# Side-chain changes in a minibinder against CopC

The target is copper resistance protein CopC from Alphaproteobacteria.

Target sequence: MLKSLIVAFSLLAAGPALAQHAHGAQKGPNGGPLEDVAGVHAELVVSGETLTFHVVDEAGKPVDTAGFTGSAMLASGADRKTIQLTAGGQTLAGTAPSTIVKGTAVTLLIKTPAGKSGQAKFTTP

Starting binder sequence: SDEEDEDIKVEILIKMMKYGNKLKDDDDRKEAEEFIEEVMESDPEGYEEIYEKFEKFIKEKLA

Folding the sequences together gives this model.
């Protein structure tokens, strides 16, 4: 009995299994955590005080964020900060009032031009 | 439904953060953040009441 025969197990179940597969373990092309939100995928990248969300569709193609509305709430211990996000072509980005530390909980809130809203939760790397 | 409740929550939170960020006083900004946190911790039945209180607060401060 060889366990390597399990490798023939194919992806025969399409559909909702993709949402489960995106859970917590998904990384985007820039190495940041990737989450489903409002019908798109958002990848979080943090650099100093800057919070950047790279937005792609379900096929992984960059999405023009013109017309998106976005906000982020950052929580570290009892400290809470909210920031507005600005569209940057294929990103939503904003600046925190201070350096964003590792392990900060981030809640992304977005509304698309089509009127779809959603939230996604991240932990900063 | 959970999806409809989530949409309402997100809409309310985005609006609260947008208007709260216009406040210049530190104590007022803290109060706006407390409203936001109250929505985050509330059951869906409470969203409208919390938002109405926030609107009254924000109109008095931004008038």
């Amino acid at each position: 009995m060889l366990k390597s025969l399990i490798v023939a197990f194919s992806l025969l179940a399409a559909g909702p299994a993709l949402a489960q597969h995106a859970h917590g373990a998904q990384k985007g092309p820039n190495g940041g955590p990737l989450e489903d939100v409002a019908g798109v995928h958002a990848e979080l990248v943090v650099s100093g005080e800057t919070l950047t969300f790279h937005v792609v569709d379900e096929a992984g193609k960059p999405v023009d964020t013109a017309g998106f509305t976005g906000s982020a709430m950052l929580a570290s211990g009892a400290d809470r900060k909210t920031i507005q996000l600005t569209a940057g072509g294929q990103t939503l980005a904003g600046t925190a009032p201070s350096t964003i530390v590792k392990g900060t909980a981030v809640t992304l809130l977005i509304k698309t031009p089509a009127g779809k809203s959603g939230q996604a939760k991240f932990t900063t790397p | 439904s959970d999806e409809e409740d989530e949409d309402i929550k997100v809409e309310i939170l985005i609006k609260m953060m947008k208007y709260g960020n216009k406040l210049k006083d530190d104590d007022d900004r803290k109060e706006a953040e407390e409203f936001i946190e109250e929505v985050m911790e509330s059951d869906p039945e409470g969203y409208e009441e919390i938002y109405e209180k926030f609107e009254k607060f924000i109109k008095e401060k931004l008038a």

Every structure and binding effect described here is a computed prediction, not a measurement.

Trial 1. I14L, in the binder's first helix, is predicted to be advantageous and is kept. Ile14 rests against target Leu109 and Ile110; leucine holds both and also reaches target Thr69 and Gly70. The two side chains are equal in size, so the gain probably comes from shape, with leucine's more distant branch bridging two target strands.

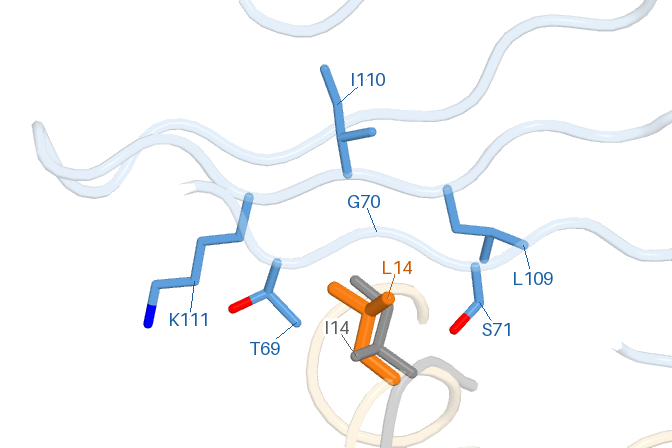
I14L, with the old side chain in gray, the new one in orange, and target residues including Thr69, Gly70, Leu109 and Ile110 in blue. These views use one predicted model apiece and draw its polar contacts as dashes; the text counts only contacts that most of the models share.

Trial 2. I36L, in the second helix, weakens predicted binding, and the incumbent, the best design so far, stands. A marginal contact with target Met73 gives way to an equally faint one with Thr82, and the backbone of binder Met17 loses its hydrogen bond to target Gln84. This position may prefer a side chain that branches next to the backbone.

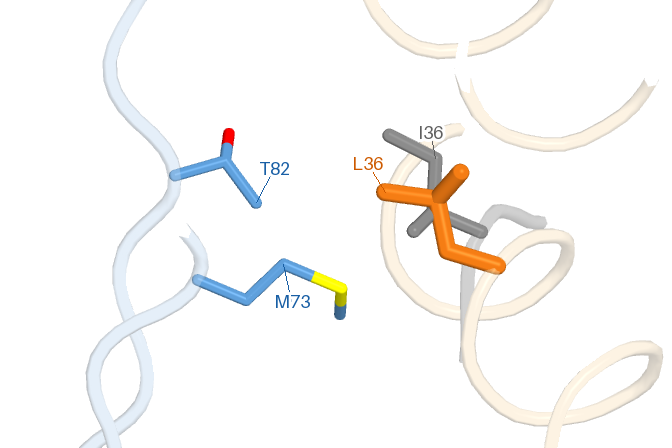
I36L beside target Met73 and Thr82.

Trial 3. With M40L, also in the second helix, predicted binding is stronger, and the variant becomes the incumbent. Methionine lies against target Met73, whereas leucine only grazes Met73, Thr107 and Gln119. The benefit may be indirect: the backbone of binder Asp7 gains a hydrogen bond to target Ser117, and binder Glu33 settles against target Arg80 and Lys81.

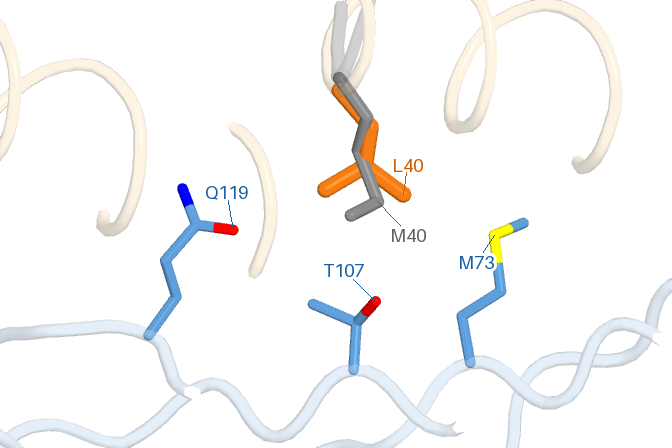
M40L near target Met73, Thr107 and Gln119, with the old binder superimposed on the new pose.

Trial 4. E11S and M17R, both in the first helix, are together predicted to be severely damaging. In the incumbent, Glu11 forms a salt bridge with target Lys111, and Met17 lies across target Ser71, Thr82 and Leu109. The variant cannot be placed reliably on the target. Losing the charge pair or putting arginine on a partly nonpolar patch could each be responsible.

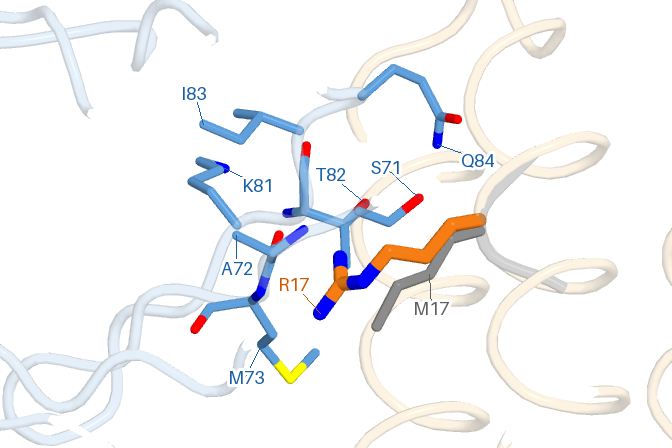
M17R superimposed on the earlier design's pose, near target Ser71, Met73, Thr82 and Gln84.

Trial 5. L14D makes predicted binding much weaker. The first-helix leucine covers target Thr69, Gly70, Leu109 and Ile110, and with aspartate no dependable binding mode emerges. Burying a carboxylate against this uncharged surface probably costs hydration that nothing repays.

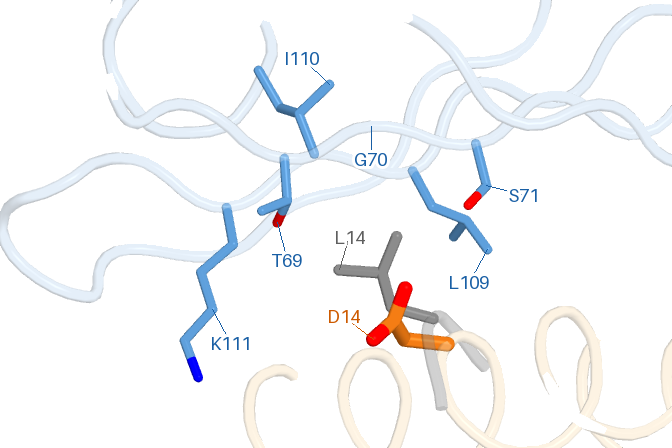
L14D among target Thr69, Gly70, Leu109 and Ile110.

Trial 6. The second-helix change E33D is predicted to be damaging. Glutamate lies along target Met73, Arg80 and Lys81 and hydrogen-bonds to the backbone of Thr82. The shorter aspartate meets only Arg80 and bonds to Thr82 itself. The binder also loses the Asp7 backbone bond to target Ser117 and the Leu14 contact with target Ile110, suggesting a disturbance that reaches the first helix.

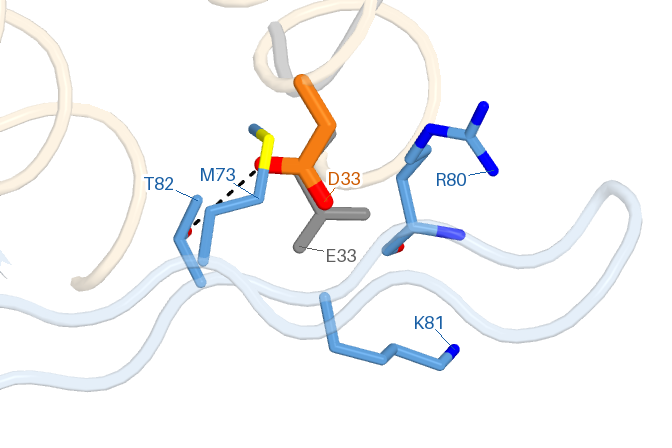
E33D with target Met73, Arg80, Lys81 and Thr82.

Trial 7. Combining D7L and L40V leaves predicted binding far weaker. Binder Asp7, in the first helix, hydrogen-bonds to target Ser117 through both side chain and backbone, while Leu40 skims target Met73, Thr107 and Gln119. Leucine cannot make the side-chain bond, and valine has less reach. The variant's placement is too uncertain to show which matters more.

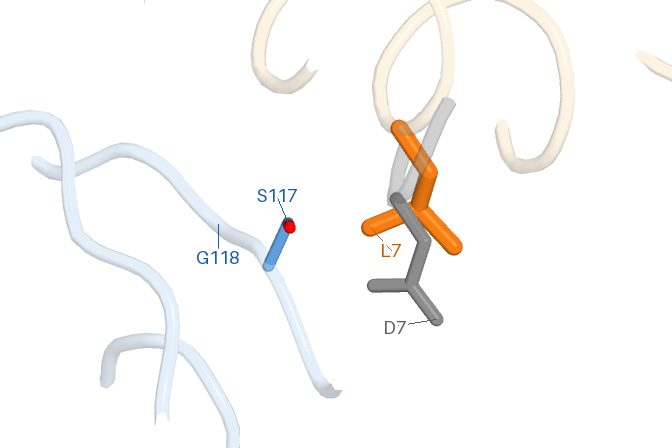
D7L beside target Ser117 and Gly118.

Trial 8. E33W is predicted to be highly damaging. Tryptophan retains the contacts with target Met73, Arg80 and Lys81 but drops the hydrogen bond to the Thr82 backbone. Binder Asp7 rearranges its bonding to target Ser117, and binder Leu14 leaves target Ile110, although binder Met17 gains target Met73. The bulky ring may fit only at the expense of the first helix's seating.

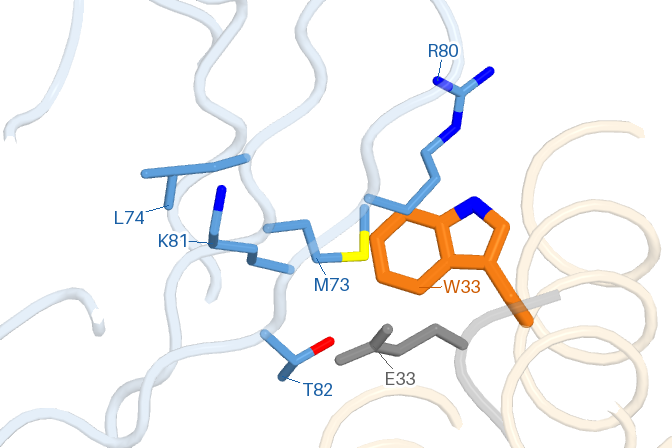
E33W with target Met73, Leu74, Arg80, Lys81 and Thr82.

Trial 9. Predicted binding is much weaker with V10L and I36M. In the incumbent, first-helix Val10 nestles against target Leu109, Ser117, Gly118 and Gln119, and Ile36 meets target Met73. The variant yields no trustworthy complex. Both changes remove a branch next to the backbone, and leucine may be too long for the close approach to target Gly118, but their effects cannot be separated.

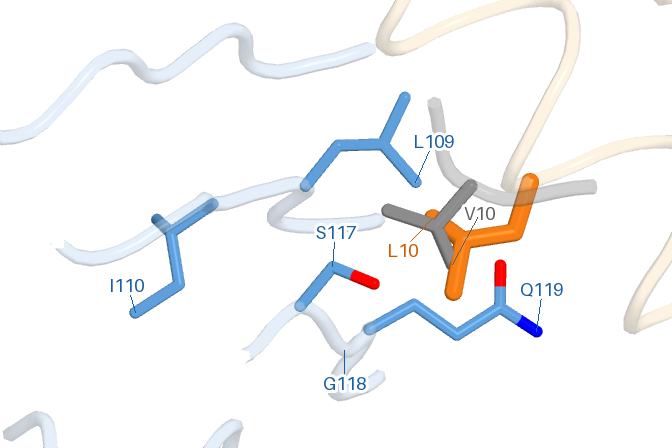
V10L with target Leu109, Ser117, Gly118 and Gln119.

Trial 10. The neighboring first-helix changes M17Y and K18Q are predicted to be very damaging. Binder Met17 contacts target Ser71, Thr82 and Leu109, whereas Lys18 only brushes target Gln84. Replacing flexible methionine with a rigid ring is thus the likelier cause, though neither change is tested alone and the new contacts cannot be modelled with confidence.

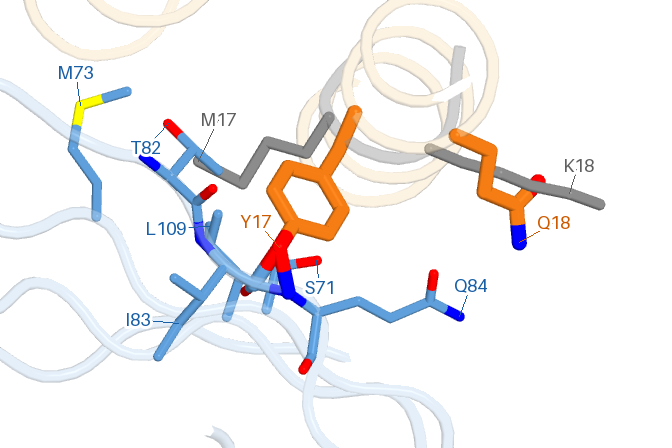
M17Y and K18Q near target Ser71, Met73, Thr82, Gln84 and Leu109.

Trial 11. E11D with E33A is predicted to be advantageous, and both are carried forward. Asp11 preserves the salt bridge to target Lys111, while Ala33 keeps only target Arg80 among glutamate's partners. The binder shifts, bringing its Met17 onto target Met73 and its Leu40 onto target Thr107, and giving up some contacts at its own positions 7, 14 and 21. A small residue at 33 may allow a better overall fit, but the credit belongs to the pair.

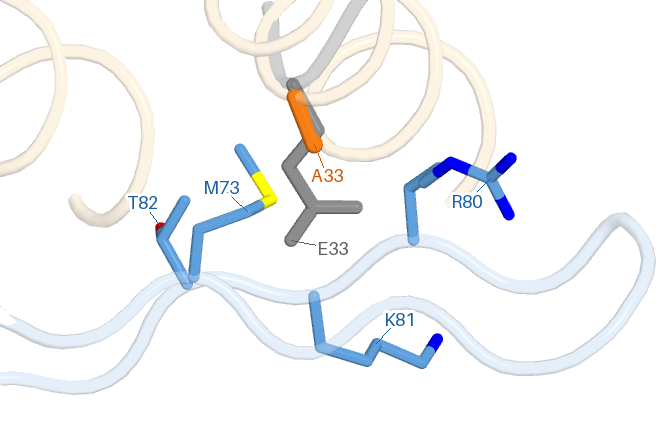
E33A near target Met73, Arg80, Lys81 and Thr82, with the old binder superimposed on the new pose.

Trial 12. A33D and F57I together weaken predicted binding. Aspartate exchanges alanine's contact with target Arg80 for a hydrogen bond to Thr82. In the third helix, Phe57 touches target Leu2, but isoleucine finds no lasting partner. The binder moves, losing the contacts its Met17 and Leu40 have just gained and the hydrogen bond from its Asn21 to target Thr82. This agrees with aspartate's poor showing in trial 6, although F57I may contribute.

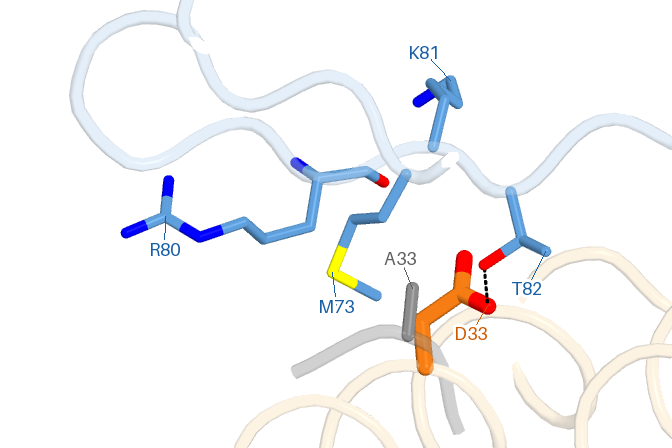
A33D with target Met73, Arg80, Lys81 and Thr82.

Trial 13. F35M and S42A are predicted to be tolerated, with binding about unchanged, so the incumbent stays. Second-helix Phe35 contacts target Leu2 and Ile6, and loop residue Ser42 hydrogen-bonds to target Ser10; neither replacement engages the target consistently. These contacts near the target's N-terminus may be worth little, or their loss may be offset by new hydrogen bonds from binder Asp11 and Arg29 to target Ser117 and Thr82, respectively.

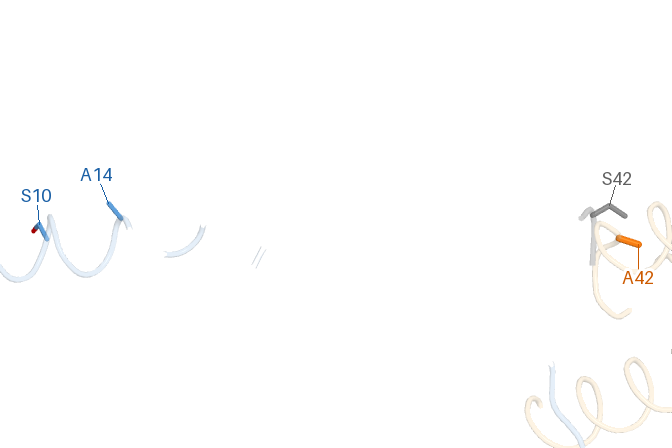
S42A beside target Ser10 and Ala14.

Trial 14. D7E and I36V strengthen predicted binding and enter the incumbent. Asp7 by now only skirts target Gly115 and Ser117, whereas the longer glutamate rests on Ser117. Val36 keeps target Met73 and adds Thr82. As the binder shifts, its Asp11 hydrogen-bonds to target Ser117, and its Met17 and Asn21 reach target Ala72 and Ile83, respectively. Valine offers isoleucine's branching with less bulk, which may ease the fit, though either change could drive the gain.

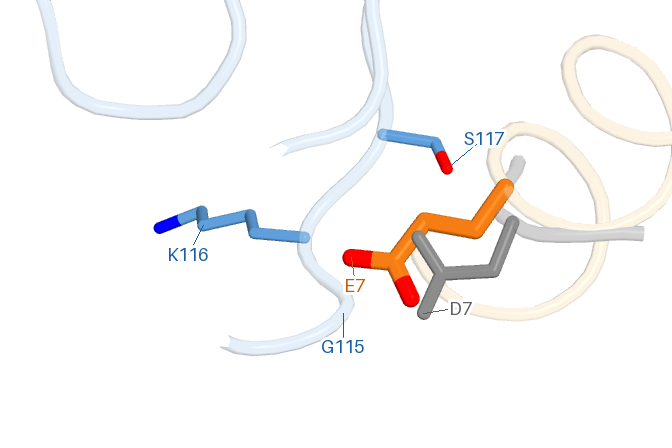
D7E with target Gly115, Lys116 and Ser117.

Trial 15. Y51F, in the third helix, leaves predicted binding essentially level and is not adopted. Neither ring has a persistent contact with the target. Elsewhere, binder residues 14, 21 and 40 gain interactions while 6, 7 and 11 lose some, an exchange that the missing hydroxyl does not directly explain.

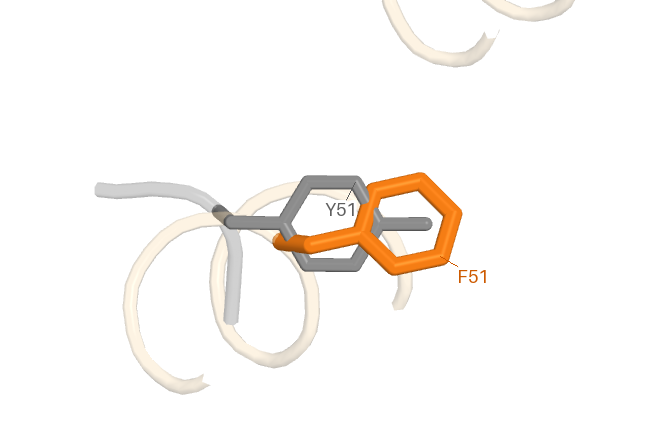
Y51F, with no target residue near enough to be drawn.

Trial 16. V10Q with L40H is predicted to be severely damaging. Binder Val10 fits against target Leu109 and the strand from Ser117 to Gln119, and binder Leu40 against target Met73 and Thr107. No reliable arrangement is found for the variant. Both changes bring polar groups into sites served by nonpolar packing, a plausible cost at either position.

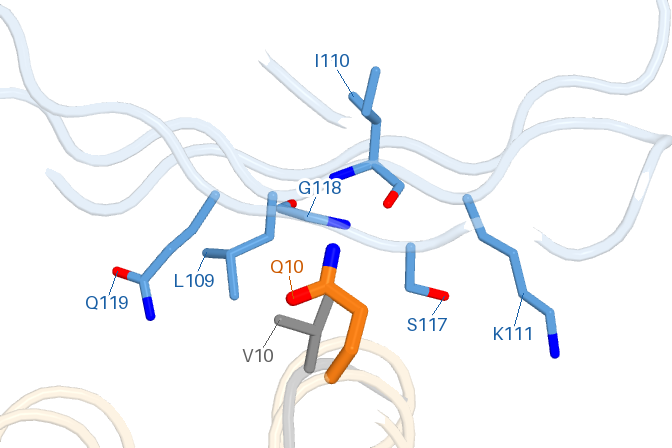
V10Q superimposed on the earlier design's pose, near target Leu109, Ser117, Gly118 and Gln119.

Trial 17. N21A and Y47V are predicted to be advantageous and are retained. First-helix Asn21 hydrogen-bonds to target Thr82 and touches Ile83. Alanine instead meets target Gln84, and the backbone of binder Met17 regains its hydrogen bond to that residue. Position 47, in the third helix, has no stable target contact before or after. The smaller residue at 21 may make room for Gln84, but an indirect effect of Val47 remains possible.

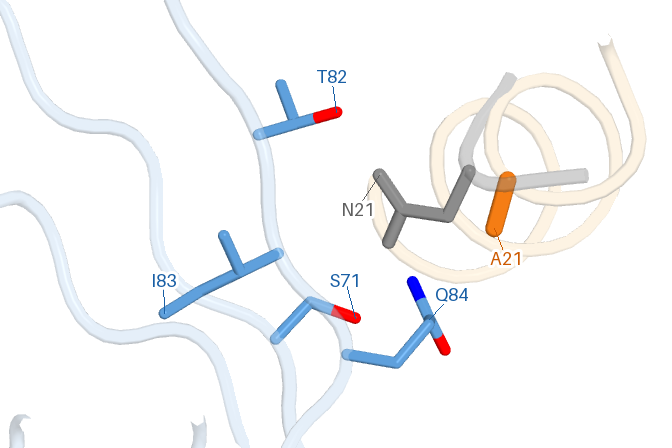
N21A with target Ser71, Thr82, Ile83 and Gln84.

Trial 18. With L13A and A33F, predicted binding is weaker. First-helix Leu13 leans on target Leu109, which alanine scarcely reaches. Phe33 extends beyond target Arg80 to Met73, Leu74, Lys81 and Thr82. However, binder Glu7 loses a salt bridge to target Lys116, and binder Leu14 loses target Gly70 and Ile110. The ring's extra contacts apparently do not make up for a loosened first helix, which either change could cause.

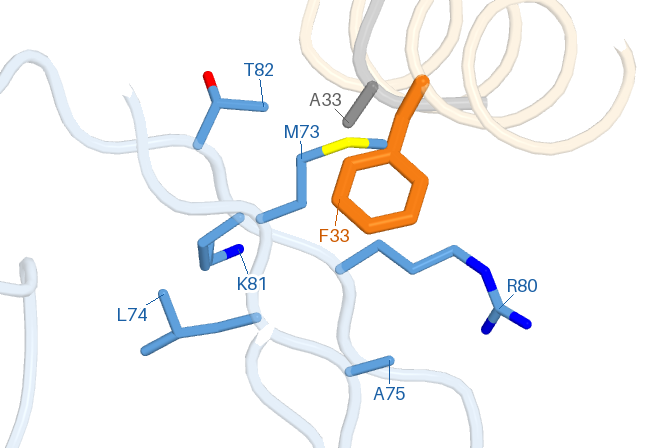
A33F with target Met73, Leu74, Arg80, Lys81 and Thr82.

The best design is the incumbent from trial 17, which carries D7E, E11D, I14L, N21A, E33A, I36V, M40L and Y47V. Its predicted binding is far stronger than that of the starting design, and its interface is modelled with confidence.

Final binder sequence: SDEEDEEIKVDILLKMMKYGAKLKDDDDRKEAAEFVEEVLESDPEGVEEIYEKFEKFIKEKLA

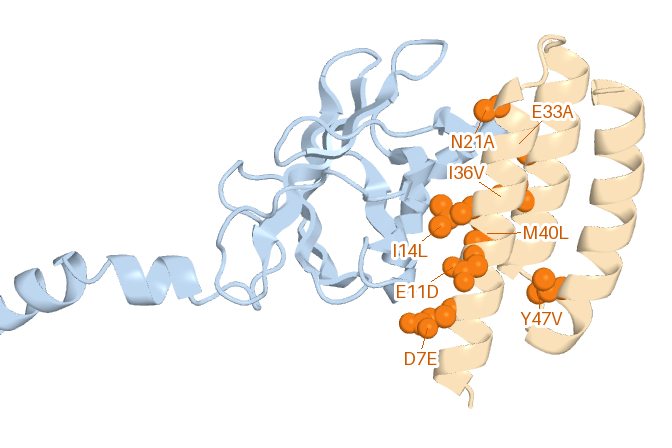
The final complex, with the target in pale blue, the binder in pale orange and side chains that differ from the start as orange spheres.

The predictions favor a binder whose first helix lays a nonpolar ridge across the target's strands. Binder Val10, Leu13, Leu14 and Met17 all converge on target Leu109. The clearest preference is at position 14, where leucine outperforms isoleucine and aspartate is strongly disfavored. Paired changes suggest keeping a compact valine at 10, leucine at 13 and a flexible methionine at 17. Acidic residues suit the rim: binder Glu7, Asp11 and Glu37 pair with target Lys116, Lys111 and Arg80, respectively, and binder Glu6 hydrogen-bonds to target Gln119.

Around target Met73 and the strand from Arg80 to Gln84, the predictions favor modest nonpolar side chains: leucine at binder position 40 and, on the evidence of paired changes, alanine at 21 and 33 and valine at 36. They argue against charged or polar groups in the nonpolar ridge, leucine at 36, and aspartate or an aromatic ring at 33, even when the ring touches more of the target.